# A nanobody against the C-terminal surface of the toxin Doc

The surface covered by the nanobody lay at the C-terminal end of Doc, a toxin from Bacillota. It took in the last helix, the chain terminus, and a neighboring loop with the start of the helix that follows it. Aspartate and glutamate side chains were scattered across it, beside a small group of hydrophobic residues.

Target sequence: MKRLTRHQVLRLHTMLINETGGCYGLRDEGLLDSALNAPFQSFDGEDLYQTVPAKAARLGFSLINNHAFIDGNKRIGILVMLTFLEMNGFTPDCTDDELIQLGLQLAAGQMDDRQLLDWIIDHV

Starting nanobody sequence: QVQLQESGGGLVQAGGSLRLSCAKSGRDSSIRAMGWFRQAPGKEREFVAAIRGKQGFTNYADSVKGRFTILRDKGMNTAYLQMNSLEPEDTAVYYCAAGPSFRGNEPVNAFWGQGTQVTVSS

Modelled complex:
Amino acid sequence: MKRLTRHQVLRLHTMLINETGGCYGLRDEGLLDSALNAPFQSFDGEDLYQTVPAKAARLGFSLINNHAFIDGNKRIGILVMLTFLEMNGFTPDCTDDELIQLGLQLAAGQMDDRQLLDWIIDHV
Amino acid sequence: QVQLQESGGGLVQAGGSLRLSCAKSGRDSSIRAMGWFRQAPGKEREFVAAIRGKQGFTNYADSVKGRFTILRDKGMNTAYLQMNSLEPEDTAVYYCAAGPSFRGNEPVNAFWGQGTQVTVSS
């Protein structure tokens, strides 16, 4: 299974800020590392998130909620999630409007990682 | 406008098989999921099976796992429910639902068919 490295995520964030505006910068490296590792946690020898879609949902949710960057935390969380899906053989299929609505729900705290998994399942 | 039409219901002996079909008319690219629900007299409508996304992820109610299989055509316009090893408790009106998403076993903003009767006699 392919994983995004910290370096790759930092480059994606810089590109995102370049394209869409906002402030550069990582506010808390530990919070970033925590978000990137969360999908691969195990309990009792079993992965907590066993499928690519489940790992992607946790990755996106954790990046958004950990607020590791100065700016663009929701945008980078969604971008990294979709990139992770693509790298692992799942092509997301959504309109720009659907992606905007996803972002708004996440911003409002209206969606947990299980609900994000449901969204992913319907869009891959 | 999207419309759903179920077919394939009928009377069958216990242990028998039926295949239900749900034809979706109208094009709506936002429709990504189709599912089957059933309602026996005096009971609430309950989830049976769903098929979701381009990948065709499936999930089933515990009561039908191993006996029922949900299938969908490549064009995502027709869903099927293959029902094997039918028992009298499977007797119900079976409804097709189609929509943009599911939240757990609940369809969101779904279109519903009118239902098809399945009766399993002992």

Residues are numbered sequentially along each chain, not by an antibody convention. All structures and effects on binding described here were computed, and none was measured. In each round, one or more changes were made to the best design so far, called the template, and the variant was compared with it.

## The acidic patches and the loops facing them

Round 1 introduced p.Arg52Tyr in CDR2, which the calculation strongly disfavored. The binder's Arg52 had formed salt bridges with Asp118 and Asp122 on the target's last helix, hydrogen-bonded to the backbone of Asp118 and packed against Ile121. With tyrosine, no reliable binding mode was predicted. A neutral ring cannot balance neighboring carboxylates, so the loss of charge was a likely cause.

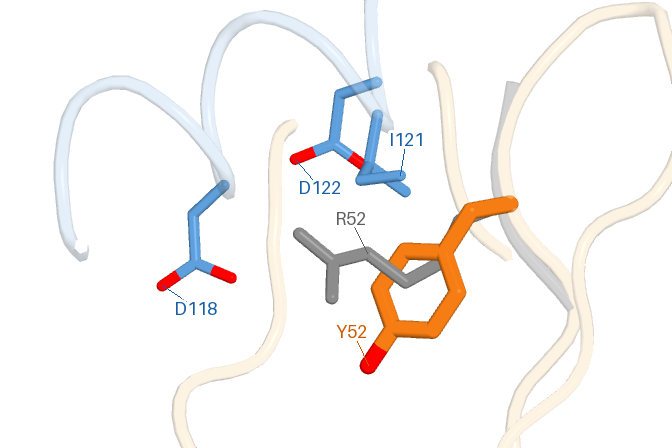
The change p.Arg52Tyr, superposed on the template's pose near Asp118, Ile121 and Asp122, with the old side chain gray, the new one orange and target residues blue. These views use one predicted model apiece and draw its polar contacts as dashes; the discussion ignores those that don't recur across predictions.

In round 2, p.Arg32Tyr in CDR1 was also heavily disfavored. Arg32 had paired with a second acidic patch on the target, Asp93 and Glu98, while hydrogen-bonding to His123 and the Asp93 backbone and resting against Asp122 and His123. It thus tied the target's loop to its last helix. Tyrosine could offer a hydrogen bond but no salt bridge, and the placement of the nanobody became uncertain.

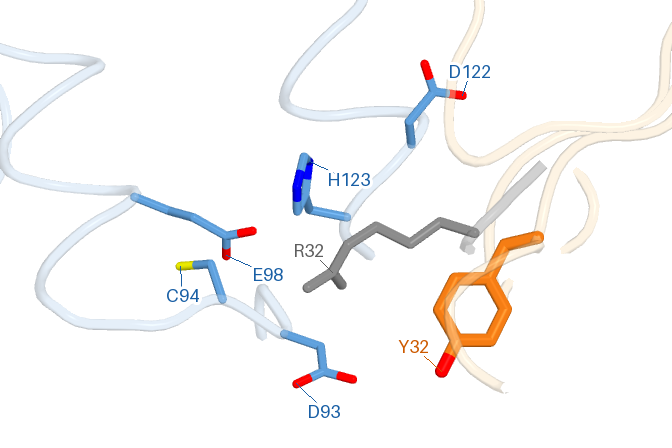
The change p.Arg32Tyr, with target residues Asp93, Glu98, Asp122 and His123.

Round 3 combined p.Arg52Leu+p.Gly53Ala, and the calculation disfavored the pair by a wide margin. Leucine removed the charge facing the target's Asp118 and Asp122, while alanine added a methyl group where Gly53 had only grazed Ile121, Asp122 and Val124. No dependable complex emerged. The loss of arginine could have been enough, so the effect of alanine remained unknown.

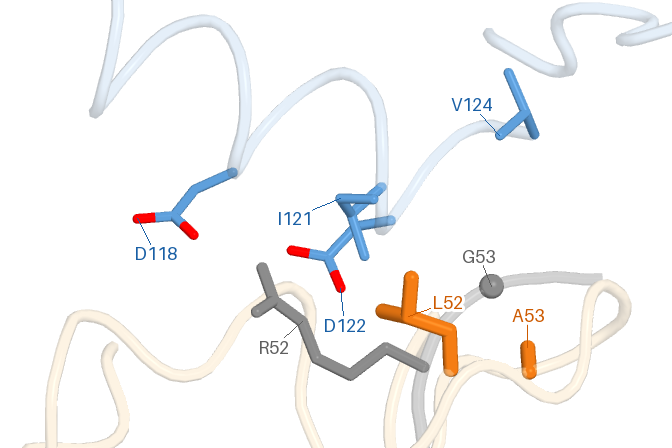
The changes p.Arg52Leu+p.Gly53Ala, superposed on the template's pose near Asp118, Ile121, Asp122 and Val124.

The change in round 4, p.Lys54Leu, was sharply disfavored. Lys54 of CDR2 had lain against the target's Asp93 and made a main-chain hydrogen bond with the terminal Val124. Leucine could in principle have kept that bond, yet the variant had no well-defined pose. A branched, nonpolar side chain was probably a poor replacement for a flexible cation beside an aspartate.

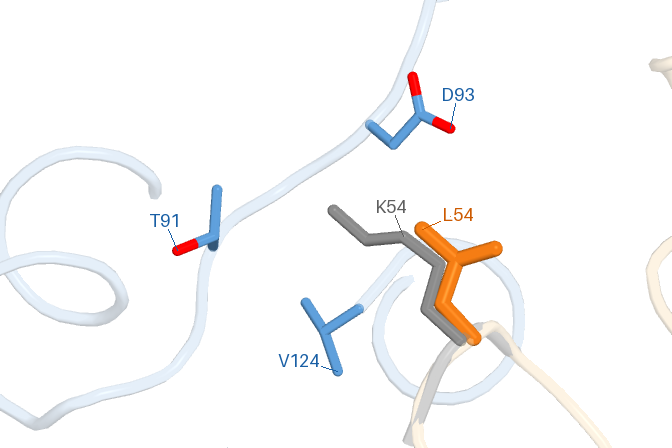
The change p.Lys54Leu, with target residues Thr91, Asp93 and Val124.

## CDR3 and its neighbors along the last helix

Round 5 tested p.Glu106Thr in CDR3, and the calculation was indifferent to it. Neither glutamate nor threonine made a lasting contact with Doc. Removing a negative charge might seem useful against an acidic target, but at this distance it brought no evident benefit. The starting design remained the template.

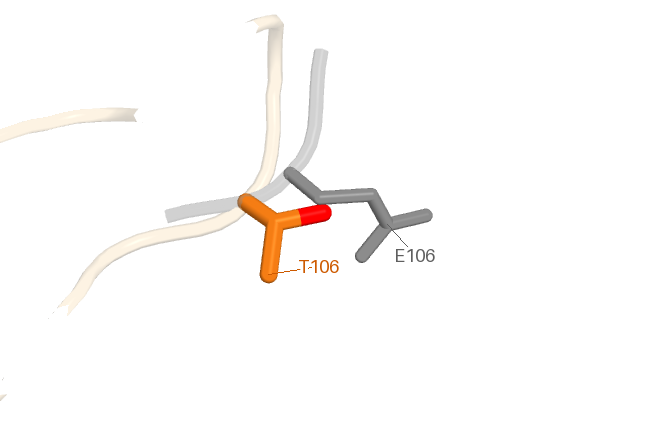
The change p.Glu106Thr, with no target residue near enough to be drawn.

In round 6, p.Gly53Val+p.Phe102Trp was strongly disfavored. Gly53 had sat just against the end of the target's last helix, and Phe102 of CDR3 had hydrogen-bonded to Asp122 through its backbone. Both side chains grew, and the nanobody could no longer be placed with confidence. Crowding was plausible, although this round alone could not show at which position.

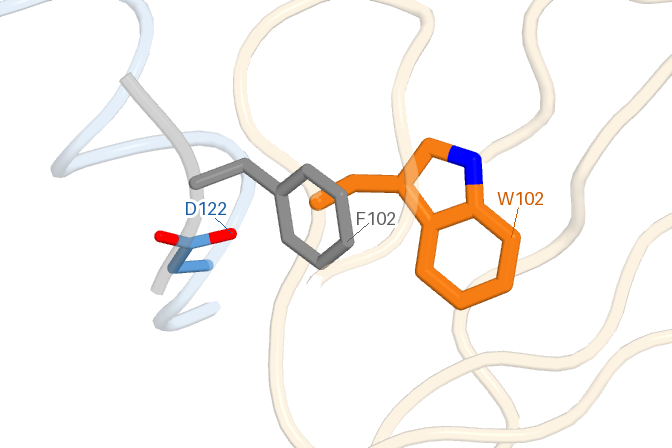
The change p.Phe102Trp, with target residue Asp122.

Round 7 made the change p.Arg32Leu, which the calculation disfavored severely. Leucine kept some of the aliphatic character of arginine but had no way to bond with the target's Asp93, Glu98 or His123, and no credible pose was found. As with tyrosine, hydrophobic bulk apparently could not stand in for the charged tip.

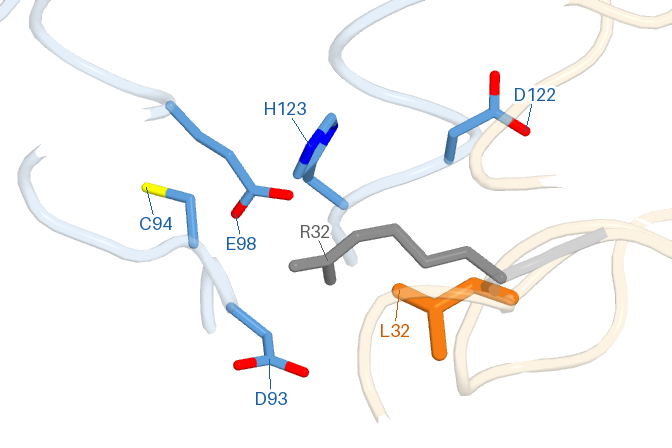
The change p.Arg32Leu, superposed on the template's pose near Asp93, Glu98, Asp122 and His123.

The pair p.Lys54Arg+p.Glu106Thr, in round 8, was neither favored nor disfavored. Arg54 kept the packing against the target's Asp93 and the main-chain bond to Val124, and it added a salt bridge with Asp93. Thr106 again stayed clear of the target. Set beside the leucine result, this suggested that position 54 suited a long, basic side chain, although the added salt bridge gave no net gain. The template was unchanged.

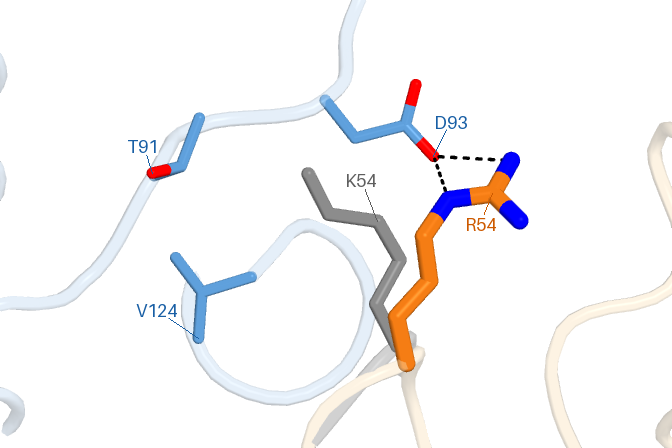
The change p.Lys54Arg, with target residues Thr91, Asp93 and Val124.

Round 9 applied p.Phe102Trp alone, with an essentially neutral result. Tryptophan preserved the hydrogen bond to the target's Asp122, as might be expected for a bond made by the binder's backbone. The change was not retained, but it clarified round 6: since the larger ring was tolerated, valine at position 53 was the probable source of that loss.

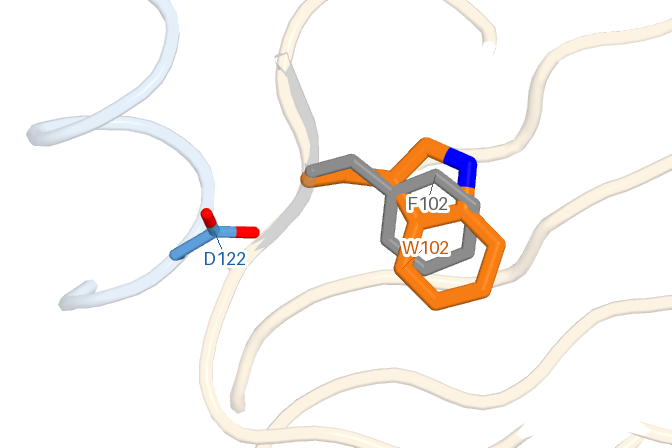
The change p.Phe102Trp, with target residue Asp122.

## The rim around Glu98 and Asp122

In round 10, p.Ser30Val in CDR1 was favored by the calculation. Ser30 had made no persistent contact, whereas valine just brushed the target's Glu98. So light a touch hardly explained the gain. The branched side chain may have steadied the loop that carried Arg32, but this was conjecture. The Val30 variant became the template.

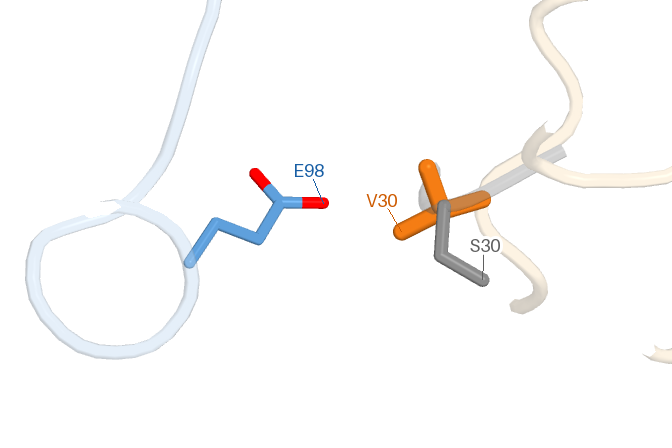
The change p.Ser30Val, with target residue Glu98.

Round 11 joined p.Gly53Val+p.Phe102Lys, a combination that was greatly disfavored. The light contacts of Gly53 and the backbone bond from Phe102 to the target's Asp122 gave way to an unreliable pose. Lysine might have suited the acidic helix, but it came with the valine already suspected in round 6, and its own effect could not be judged.

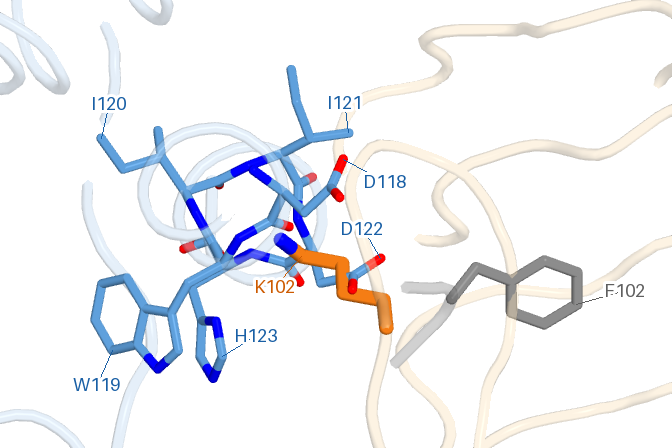
The change p.Phe102Lys, superposed on the template's pose beside target residues Asp118 to His123.

The calculation favored the change in round 12, p.Ser101Asp in CDR3. In the template, Ser101 had hydrogen-bonded to the target's Asp122. Aspartate instead put a negative charge close to that carboxylate, which would ordinarily be repulsive. However, the binder's Arg103 now packed against Asp118 and Trp119, so a small rearrangement of the loop may have outweighed the cost. Asp101 was carried forward with Val30.

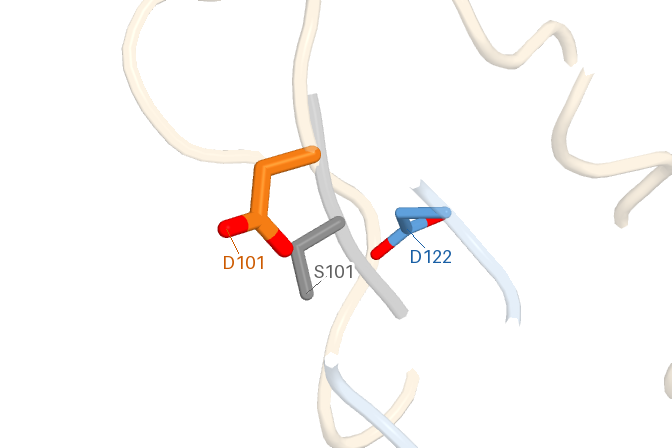
The change p.Ser101Asp, with target residue Asp122.

## The center of the interface and its hydrophobic flank

Round 13 brought together p.Arg32Ser+p.Arg52Gly and was strongly disfavored by the calculation. Neither serine nor glycine had the reach or the charge to engage the target's acidic patches, Asp93 with Glu98 and Asp118 with Asp122. No stable arrangement of the chains was predicted. The loss could not be divided between the changes, though it agreed with the earlier single replacements.

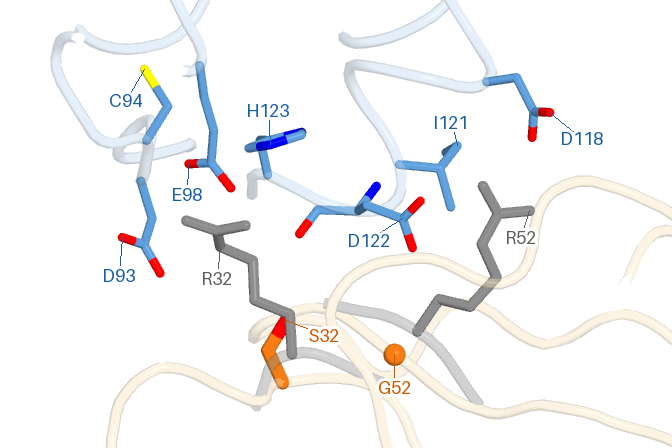
The changes p.Arg32Ser+p.Arg52Gly, superposed on the template's pose near Asp93, Glu98, Asp118 and Asp122.

In round 14, p.Gly53Tyr+p.Asp101Val was disfavored to a similarly large degree. Valine removed the like charge beside the target's Asp122, while tyrosine placed a large ring where glycine had skimmed Ile121, Asp122 and Val124. The binding mode became indeterminate. Crowding at position 53 would fit the previous rounds, but a contribution from Val101 could not be excluded.

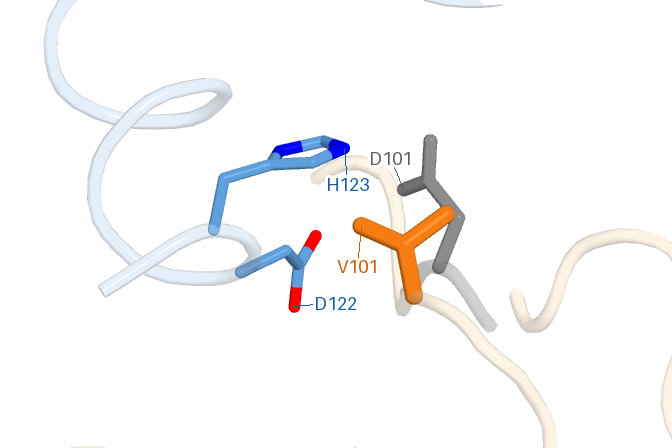
The change p.Asp101Val, superposed on the template's pose near Asp122 and His123.

Round 15 consisted of p.Arg52Lys, which the calculation heavily disfavored. Lysine kept the positive charge facing the target's Asp118 and Asp122, yet it produced no trustworthy pose. Charge alone therefore seemed insufficient. Arginine is longer, and its flat guanidinium group donates hydrogen bonds in several directions, which probably let it reach both carboxylates and the Asp118 backbone at once.

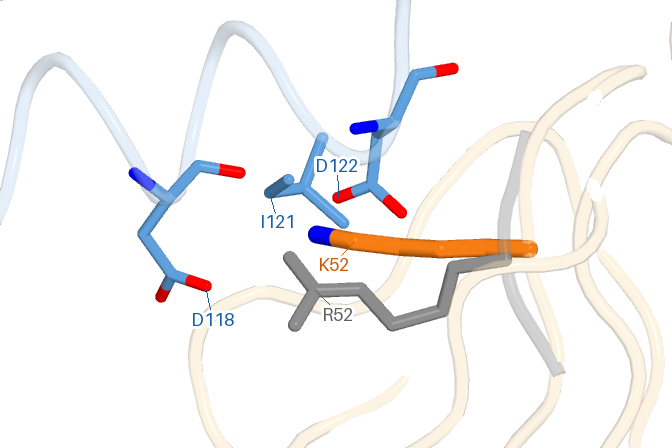
The change p.Arg52Lys, superposed on the template's pose near Asp118, Ile121 and Asp122.

The single change of round 16, p.Arg32Val, was also strongly disfavored. Valine was too short and nonpolar to replace the salt bridges to the target's Asp93 and Glu98 or the bond to the Asp93 backbone, and the model did not settle on a complex. Aromatic and aliphatic replacements alike pointed to a need for a long, positive side chain here.

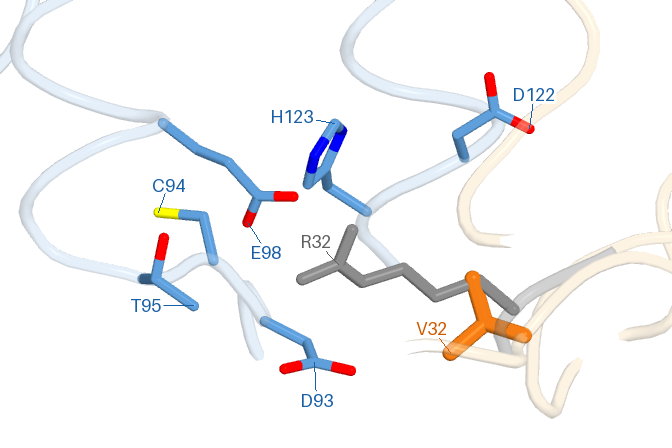
The change p.Arg32Val, superposed on the template's pose near Asp93, Glu98, Asp122 and His123.

Round 17 paired p.Arg52Ala+p.Phe57Tyr, and the calculation disfavored the variant severely. Alanine gave up the arginine's network on the last helix, and tyrosine added a hydroxyl to a CDR2 ring that had rested on the target's Ile121. The pose was again unresolved. Because every other replacement of Arg52 had ended this way, the round said little about Tyr57.

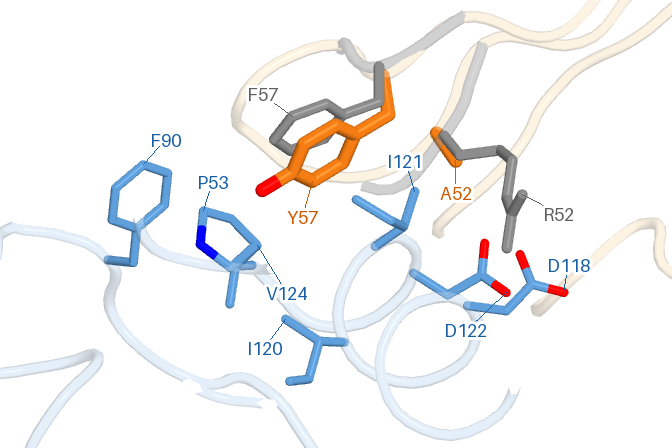
The changes p.Arg52Ala+p.Phe57Tyr, superposed on the template's pose near Phe90, Asp118, Ile121, Asp122 and Val124.

In round 18, p.Asp101Gly+p.Val108Ile in CDR3 was favored by the calculation and became the template. Glycine removed the negative charge beside the target's Asp122 and touched that residue only lightly. Position 108 made no regular contact as either valine or isoleucine. Elsewhere, the binder's Arg32 regained its packing on Asp122, and Phe57 returned to Phe90 and Val124. Relief of repulsion may have let the nanobody seat more closely, but an indirect effect of Ile108 was also possible.

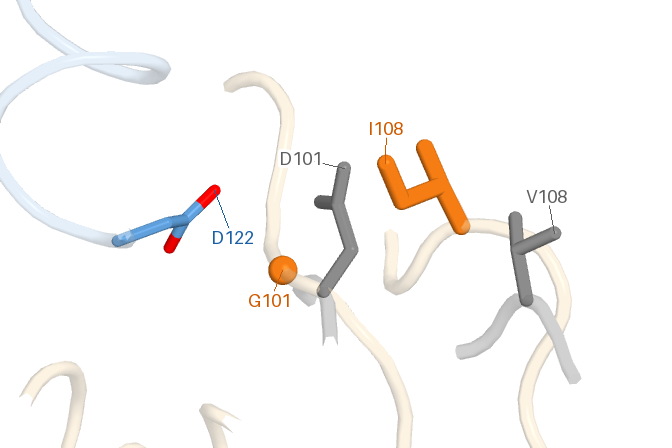
The changes p.Asp101Gly+p.Val108Ile, with target residue Asp122.

## What the surface asked of a binder

The best design overall came from round 18 and differed from the start by p.Ser30Val+p.Ser101Gly+p.Val108Ile. The calculation favored it strongly over the starting nanobody and predicted its interface with confidence.

Final nanobody sequence: QVQLQESGGGLVQAGGSLRLSCAKSGRDSVIRAMGWFRQAPGKEREFVAAIRGKQGFTNYADSVKGRFTILRDKGMNTAYLQMNSLEPEDTAVYYCAAGPGFRGNEPINAFWGQGTQVTVSS

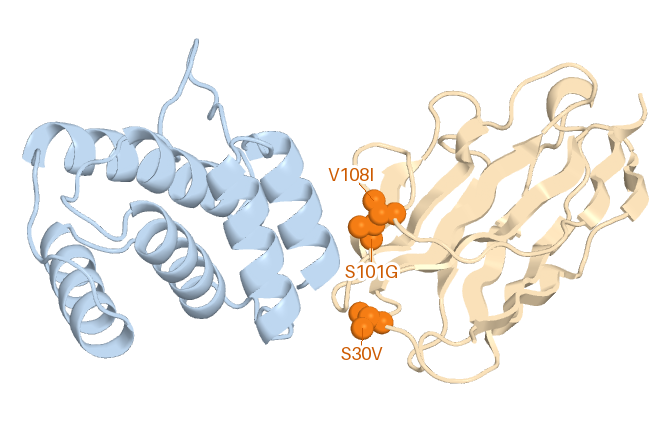
The final complex, with Doc pale blue, the nanobody pale orange and the side chains that differ from the start shown as orange spheres.

The predictions favored a binder that met each acidic patch with an arginine: Arg32 for the target's Asp93 and Glu98, and Arg52 for Asp118 and Asp122. In the final model, the binder's Arg103 also paired with Asp122 and packed on Asp118 and Trp119, although that position was never varied.

Main-chain bonds and hydrophobic packing completed the predicted interface. The binder's Lys54 and Gln55 bonded backbone to backbone with Val124, and Lys54 also reached the backbone of Thr91. The backbones of Phe102 and Gly104 engaged Asp122 and Asp118, respectively, while Phe57 covered Phe90, Ile121 and Val124. Position 54 accepted lysine or arginine, and position 102 either of the aromatic rings tried.

The predictions argued against replacing Arg32 or Arg52, even with lysine in the latter case, and against leucine at position 54. They also pointed to keeping Gly53, though it was only ever changed in combination. The computed gains came from the margins, with valine at position 30 and, alongside Ile108, glycine at position 101, while the central arginines stayed in place.